Interviewer: The target is a DUF2007 domain-containing protein from Alphaproteobacteria.

Target sequence: MREILRTNDAVLISYAASLLEDAGIHHAVFDANMSVVEGSLGILPRRLMVEDEKATRAERLLAEAGIGQ

Starting nanobody, numbered sequentially: QVQLQESGGGLVQPGGSLRLSCAASGRIPSRYLASWFRQAPGKEREFVATANSRIDHTFYADSVQGRFTVSRDNAKNTVYLQMNSLKPEDTAVYYCAIKDLRDVYDDYRYWGQGTQVTVSS

Predicted structure:
């Protein structure tokens, strides 16, 4: 899996995930909140992950929405 | 920067409807999310709905899905929240907020002052 978005903004992560879901792109959100509970009070961003084969398509979809670099 | 002003709140009976407006002025970002949040007394602020400045994709909290609709009028720089089938648990101060998608900060930096919605018999 490859990371296509990293942010502390829970709304942005959920919004981007909903875009991928509507496009039929399988995705996962790596939840930094478990990492915070287990060892760190630092800000650990959430990570939106997709299969490597779908990463370019997913990045283009986010870019059309104005998300990403 | 950006100034946001909510309006349209009020008192309504359960099952009723309200439409909230959020008027934006100042230096409005070209790429943004416009989001509605709400906060009831003694509770944490919670996400309600969001719209995108560039595409028609919207996203809702589970508690309002199917009852609320967020929309935009770009000519008026205004975002709306149509609230249908209102329930007492929807009672809260409703805030609009804008996230500049080009900003390096991970926070909503622009907030309105809020409008009260009260759903009671």
């Amino acid at each position: 899996m490859r990371e296509i978005l990293r942010t502390n903004d829970a709304v942005l992560i959920s919004y981007a995930a909903s875009l991928l879901e509507d496009a039929g792109i399988h995705h996962a959100v790596f939840d930094a909140n478990m990492s915070v509970v287990e060892g760190s009070l630092g800000i650990l961003p959430r990570r939106l992950m997709v299969e490597d084969e779908k990463a370019t398509r997913a990045e283009r979809l986010l870019a059309e929405a104005g998300i990403g670099q | 920067q950006v100034q946001l002003q909510e309006s349209g709140g009020g008192l309504v009976q359960p099952g009723g409807s309200l439409r909230l407006s959020c008027a934006a002025s100042g230096r409005i970002p070209s790429r943004y999310l416009a989001s509605w949040f709400r906060q009831a007394p003694g509770k944490e602020r919670e996400f309600v709905a969001t719209a995108n400045s560039r595409i028609d994709h919207t996203f809702y909290a589970d508690s309002v899905q199917g009852r609320f609709t967020v929309s935009r009028d770009n000519a008026k720089n205004t975002v709306y929240l149509q609230m249908n089938s209102l329930k007492p648990e929807d009672t809260a101060v409703y805030y609009c907020a804008i996230k500049d998608l080009r900003d390096v900060y991970d926070d909503y930096r622009y907030w309105g002052q809020g409008t009260q919605v009260t759903v009671s018999s």

Designer: All structures and binding outcomes here are computer predictions, not measurements.

Interviewer: The first round changes the nanobody's H to M at position 57, K to Y at 99 and L to D at 101. What happens?

Designer: It scores far below the starting design, which remains the incumbent. No reliable pose emerges. Originally, H57 in CDR2 hydrogen-bonds to target Y15, S18 and D22, while in CDR3, K99 forms a salt bridge with target D9 and L101 rests against target G66 and I67. Any of these substitutions could be responsible.

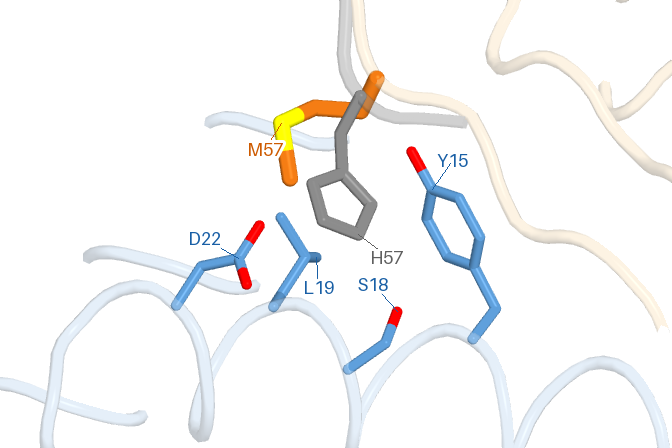
H57M laid onto the earlier pose near target Y15, S18, L19 and D22, with the old side chain gray, the new orange and target residues blue. The close-ups each come from a single predicted structure, whose polar contacts are dashed; the text follows the consensus of the predictions, so the two can differ.

Interviewer: What about Y to G at position 105?

Designer: The calculation favors it, making it the incumbent. This CDR3 tyrosine has no stable contact, and glycine only grazes target T7 and N8. Nearby, binder V104 gains contact with target L5, and L101 a backbone hydrogen bond with target G68, though some CDR2 contacts drop away. Added flexibility may help the loop settle here.

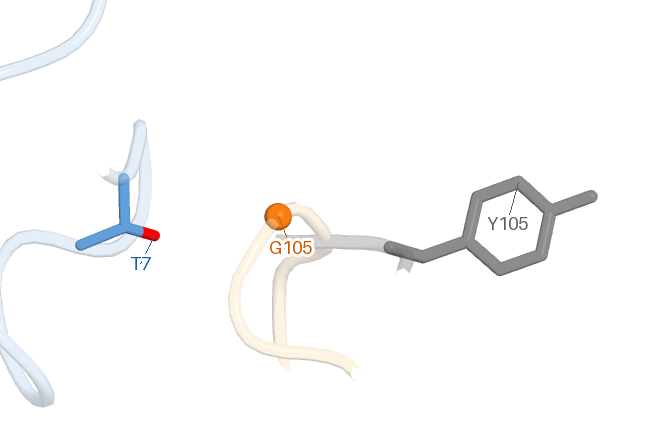
Y105G near target T7, with the old binder laid onto the new pose.

Interviewer: And R to Y at position 109?

Designer: That is predicted to boost binding, and it carries forward. The CDR3 arginine makes no lasting contact, whereas tyrosine lies against target D9 and hydrogen-bonds to it, plausibly supplying the gain. Binder Y108 leaves target V11, but G105 gains a backbone hydrogen bond with target N8.

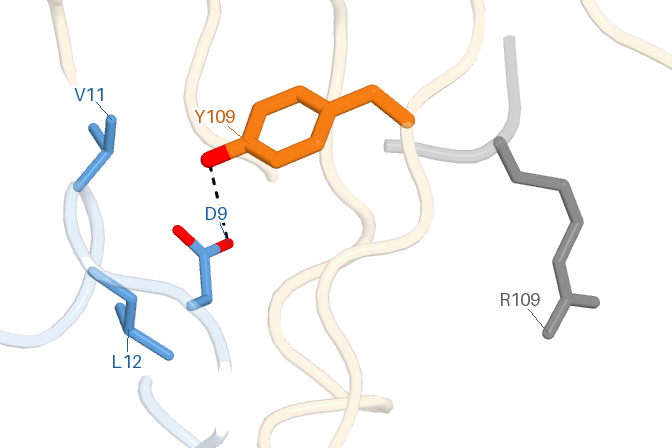
R109Y with target D9, V11 and L12.

Interviewer: Next come N to T at position 52, F to M at 59 and D to N at 107.

Designer: The predicted effect is strongly negative, so the incumbent stays. In CDR2, N52 hydrogen-bonds to target Y15 and the backbone of A65; the shorter threonine only touches Y15. Residue 59 loses target S18, and residue 107 loses target D9. The missing hydrogen bonds are plausible culprits, but no mutation is isolated.

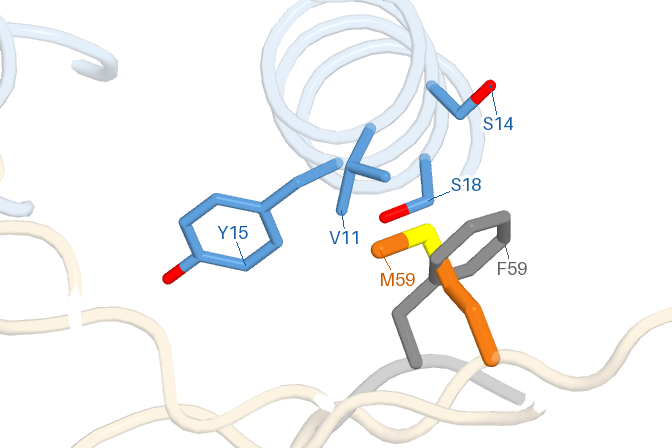
F59M with target V11, S14, Y15 and S18.

Interviewer: How does L to F at position 33 fare?

Designer: It scores far below the incumbent. This CDR1 leucine sits against target Y15, while phenylalanine meets target L19, E64 and A65 in a different pose. The ring is probably too bulky for the original fit.

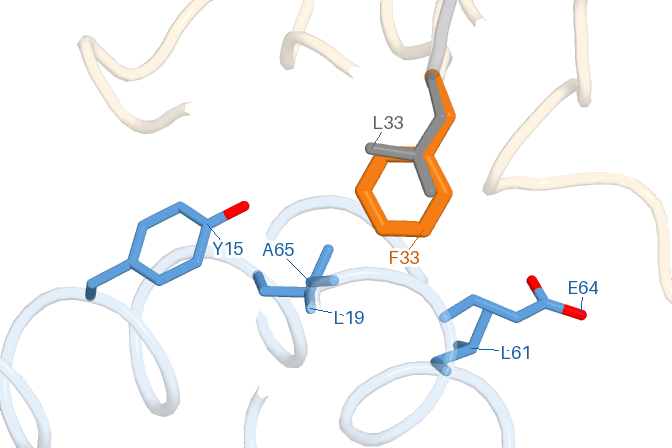
L33F near target Y15, L19, L61, E64 and A65, with the old binder laid onto the new pose.

Interviewer: Take R to S at position 31, T to L at 50 and N to Y at 52.

Designer: The calculation heavily disfavors them. The pose changes: residue 31 moves from target G66 to D22, residue 50 from target Y15 to A65, and residue 52 trades target Y15 and A65 for S18, L19 and D22. New hydrogen bonds form, but apparently cannot compensate for the original arrangement.

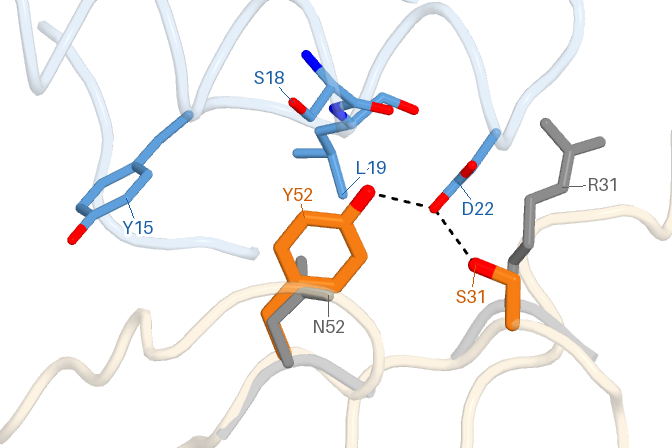
N52Y and R31S near target Y15, S18, L19 and D22, with the old binder laid onto the new pose.

Interviewer: What of F to Y at position 59, L to P at 101 and Y to I at 109?

Designer: Together they are predicted to diminish binding sharply. Residue 59 loses target Y15, and isoleucine at 109 cannot hydrogen-bond to target D9. Proline keeps leucine's contacts but may constrain CDR3, where G105 loses its bond to target N8. The blame cannot be apportioned.

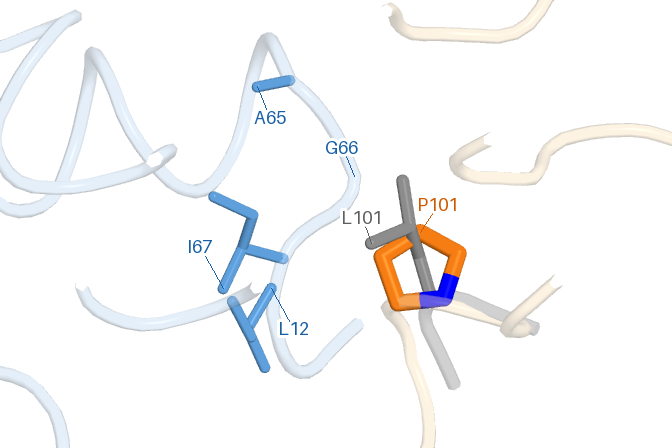
L101P with target L12, A65, G66 and I67.

Interviewer: And R to K at position 31 alone?

Designer: It scores level with the incumbent and is not kept. Arginine touches target G66 and lysine touches Q69 instead, so either long, positive side chain seems to suit this terminal loop of the target.

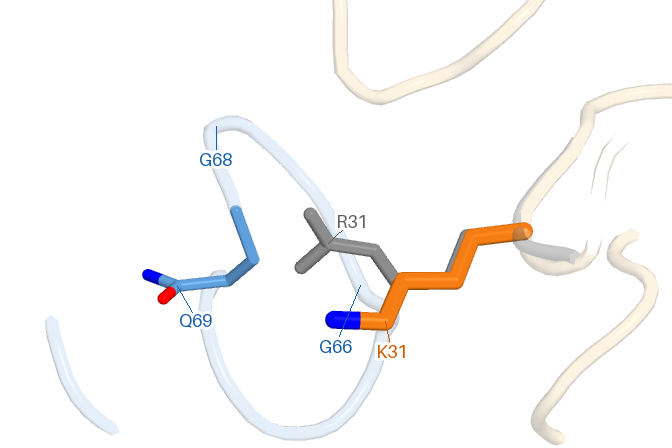
R31K with target G66, G68 and Q69.

Interviewer: Now F to L at position 59, K to R at 99 and D to S at 106.

Designer: The predicted effect is positive, and this becomes the incumbent. Leucine keeps target S14 and Y15 but gives up S18. Arginine preserves the salt bridge to target D9 while losing L12, which binder L33 now reaches. Residue 106 only brushes the target either way, though removing a negative charge near target D9 might help. Credit belongs to the set.

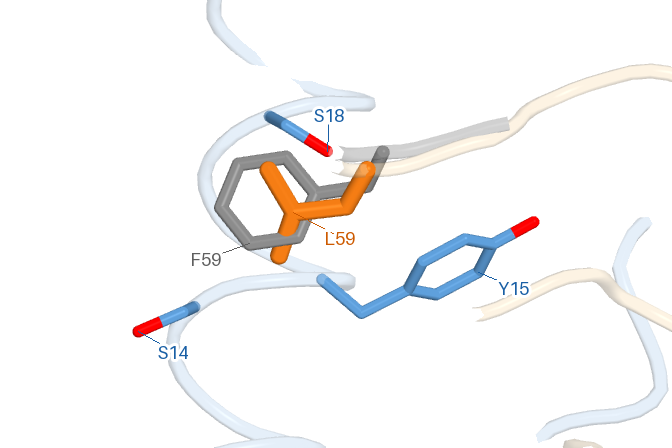
F59L with target S14, Y15 and S18.

Interviewer: Does R to L at position 54 matter?

Designer: The calculation is indifferent, so arginine stays. Both side chains merely skim target E64, A65 and G66, suggesting that this CDR2 charge contributes little.

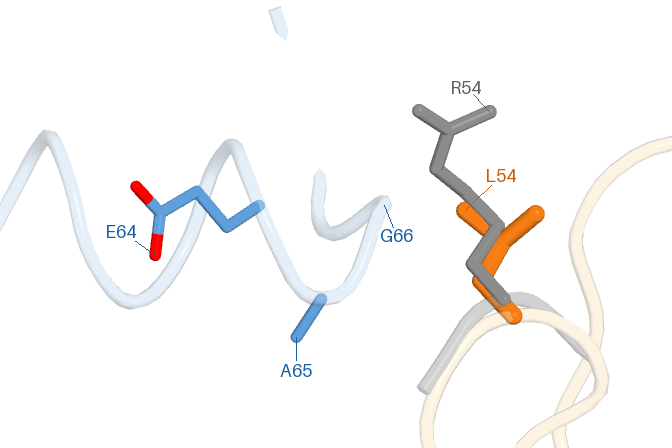
R54L with target E64, A65 and G66.

Interviewer: What about H to Y at position 57?

Designer: It scores far below the incumbent. Histidine lies along the target helix from Y15 to D22, hydrogen-bonding to Y15, S18 and D22. Tyrosine ends up against target V11, L12 and Y15 in another pose. A compact ring that can both donate and accept hydrogen bonds seems to fit better.

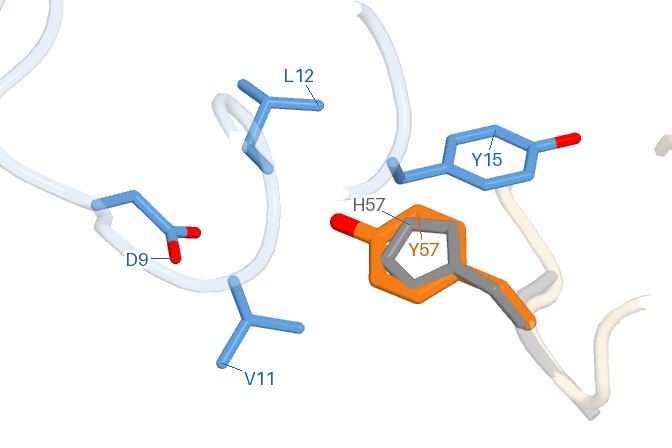
H57Y near target D9, V11, L12 and Y15, with the old binder laid onto the new pose.

Interviewer: Then N to I at position 52, H to W at 57 and G to Y at 105?

Designer: That combination is strongly disfavored. The pose shifts, and isoleucine touches target Y15 without asparagine's hydrogen bonds. Tryptophan bonds to target S18 but loses D22, while tyrosine loses the backbone bond to target N8 and only grazes Q69. Framework residue F37 also leaves target V11.

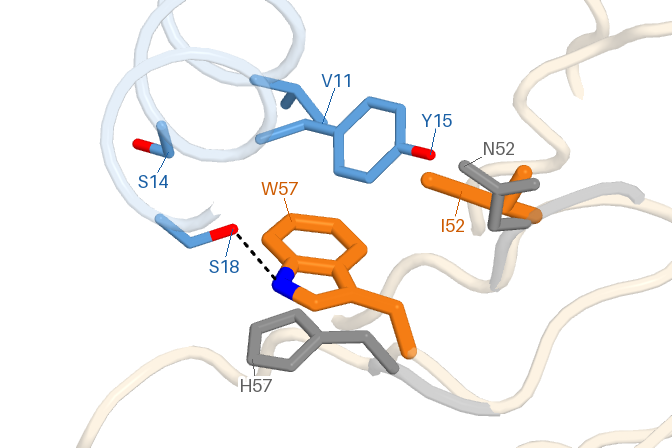
H57W and N52I near target V11, S14, Y15 and S18, with the old binder laid onto the new pose.

Interviewer: And G to Y at position 105 by itself?

Designer: The predicted effect is neutral, and glycine stays. Tyrosine keeps the backbone bond to target N8 and adds contacts with target R6, T7 and P45, without evident benefit. That points to the CDR2 mutations in the previous round's drop. Glycine's earlier advantage apparently depends on the surrounding sequence.

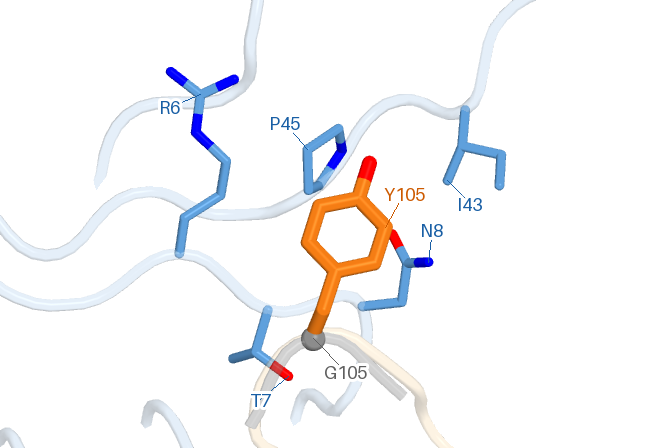
G105Y with target R6, T7, N8, I43 and P45.

Interviewer: How about D to T at position 107?

Designer: It ties with the incumbent, which stands. Both residues touch target N8 and D9, so the charge seems dispensable, and the loss of binder G105's bond to N8 carries no apparent cost.

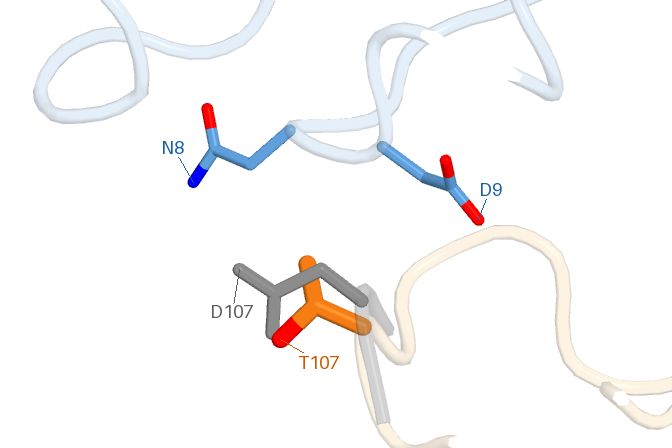
D107T with target N8 and D9.

Interviewer: What does R to K at position 54 do?

Designer: Predicted binding is essentially unchanged, so arginine remains. Lysine likewise makes only glancing contact around target E64 to G66, consistent with a tolerant edge position.

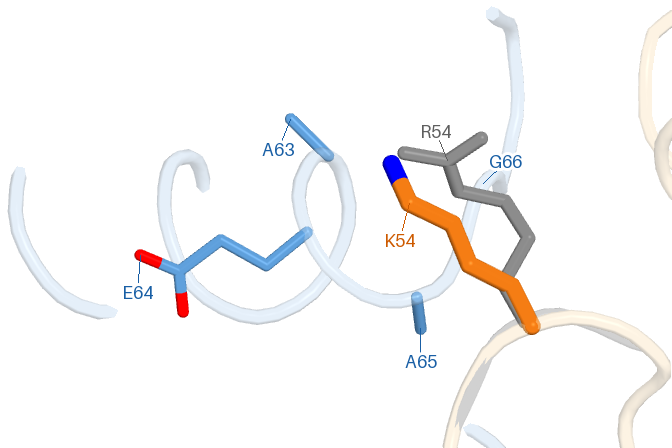
R54K with target A63, E64, A65 and G66.

Interviewer: And D to G at position 107?

Designer: It scores about the same, and aspartate stays. Glycine gives up target N8 and scarcely reaches D9, so this side chain's contacts appear to add little.

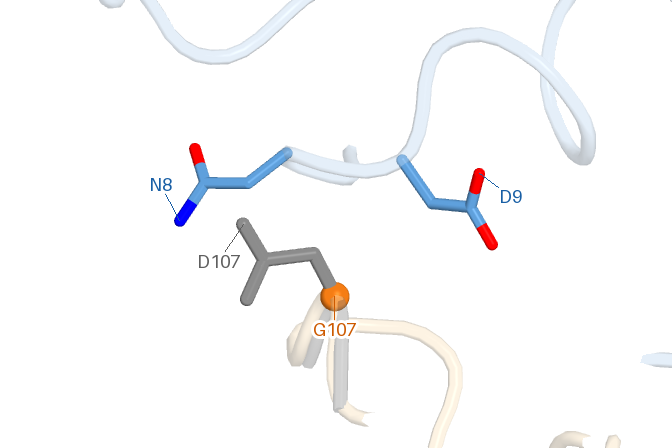
D107G with target N8 and D9.

Interviewer: Which design comes out best?

Designer: The one with L59, R99, G105, S106 and Y109. It scores far above the start, with a confidently predicted interface.

Final sequence: QVQLQESGGGLVQPGGSLRLSCAASGRIPSRYLASWFRQAPGKEREFVATANSRIDHTLYADSVQGRFTVSRDNAKNTVYLQMNSLKPEDTAVYYCAIRDLRDVGSDYYYWGQGTQVTVSS

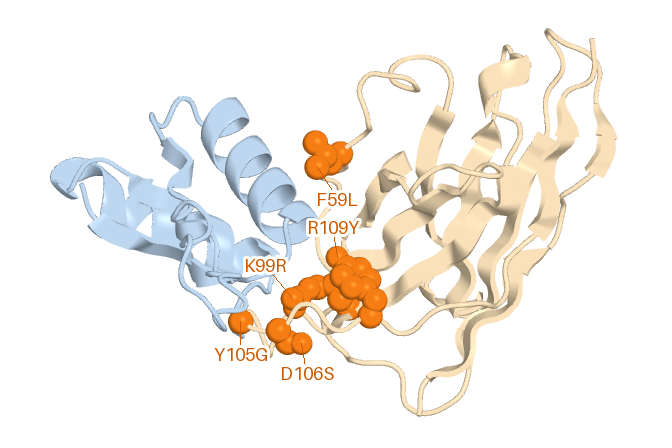
The final complex, with the target pale blue, the binder pale orange and side chains that differ from the start as orange spheres.

Interviewer: What does this target want from a binder?

Designer: The predictions favor surrounding target Y15 with modestly sized side chains: L33, T50, N52, H57 and L59. Polar N52 also bonds to the backbone of target A65, and H57 to target S18 and D22. At target D9, they favor a positive residue at 99 and a hydrogen-bonding tyrosine at 109. Hydrophobic F37 and F47 cover target V11, while L101 and V104 meet target I67, though these are not varied individually.

Binder positions 54 and 107 tolerate varied substitutions, 31 accepts lysine, and 105 takes glycine or tyrosine in the final context. The calculation argues against larger aromatic rings at 33 and 57, and, less conclusively, against replacing N52, which changes only alongside other mutations.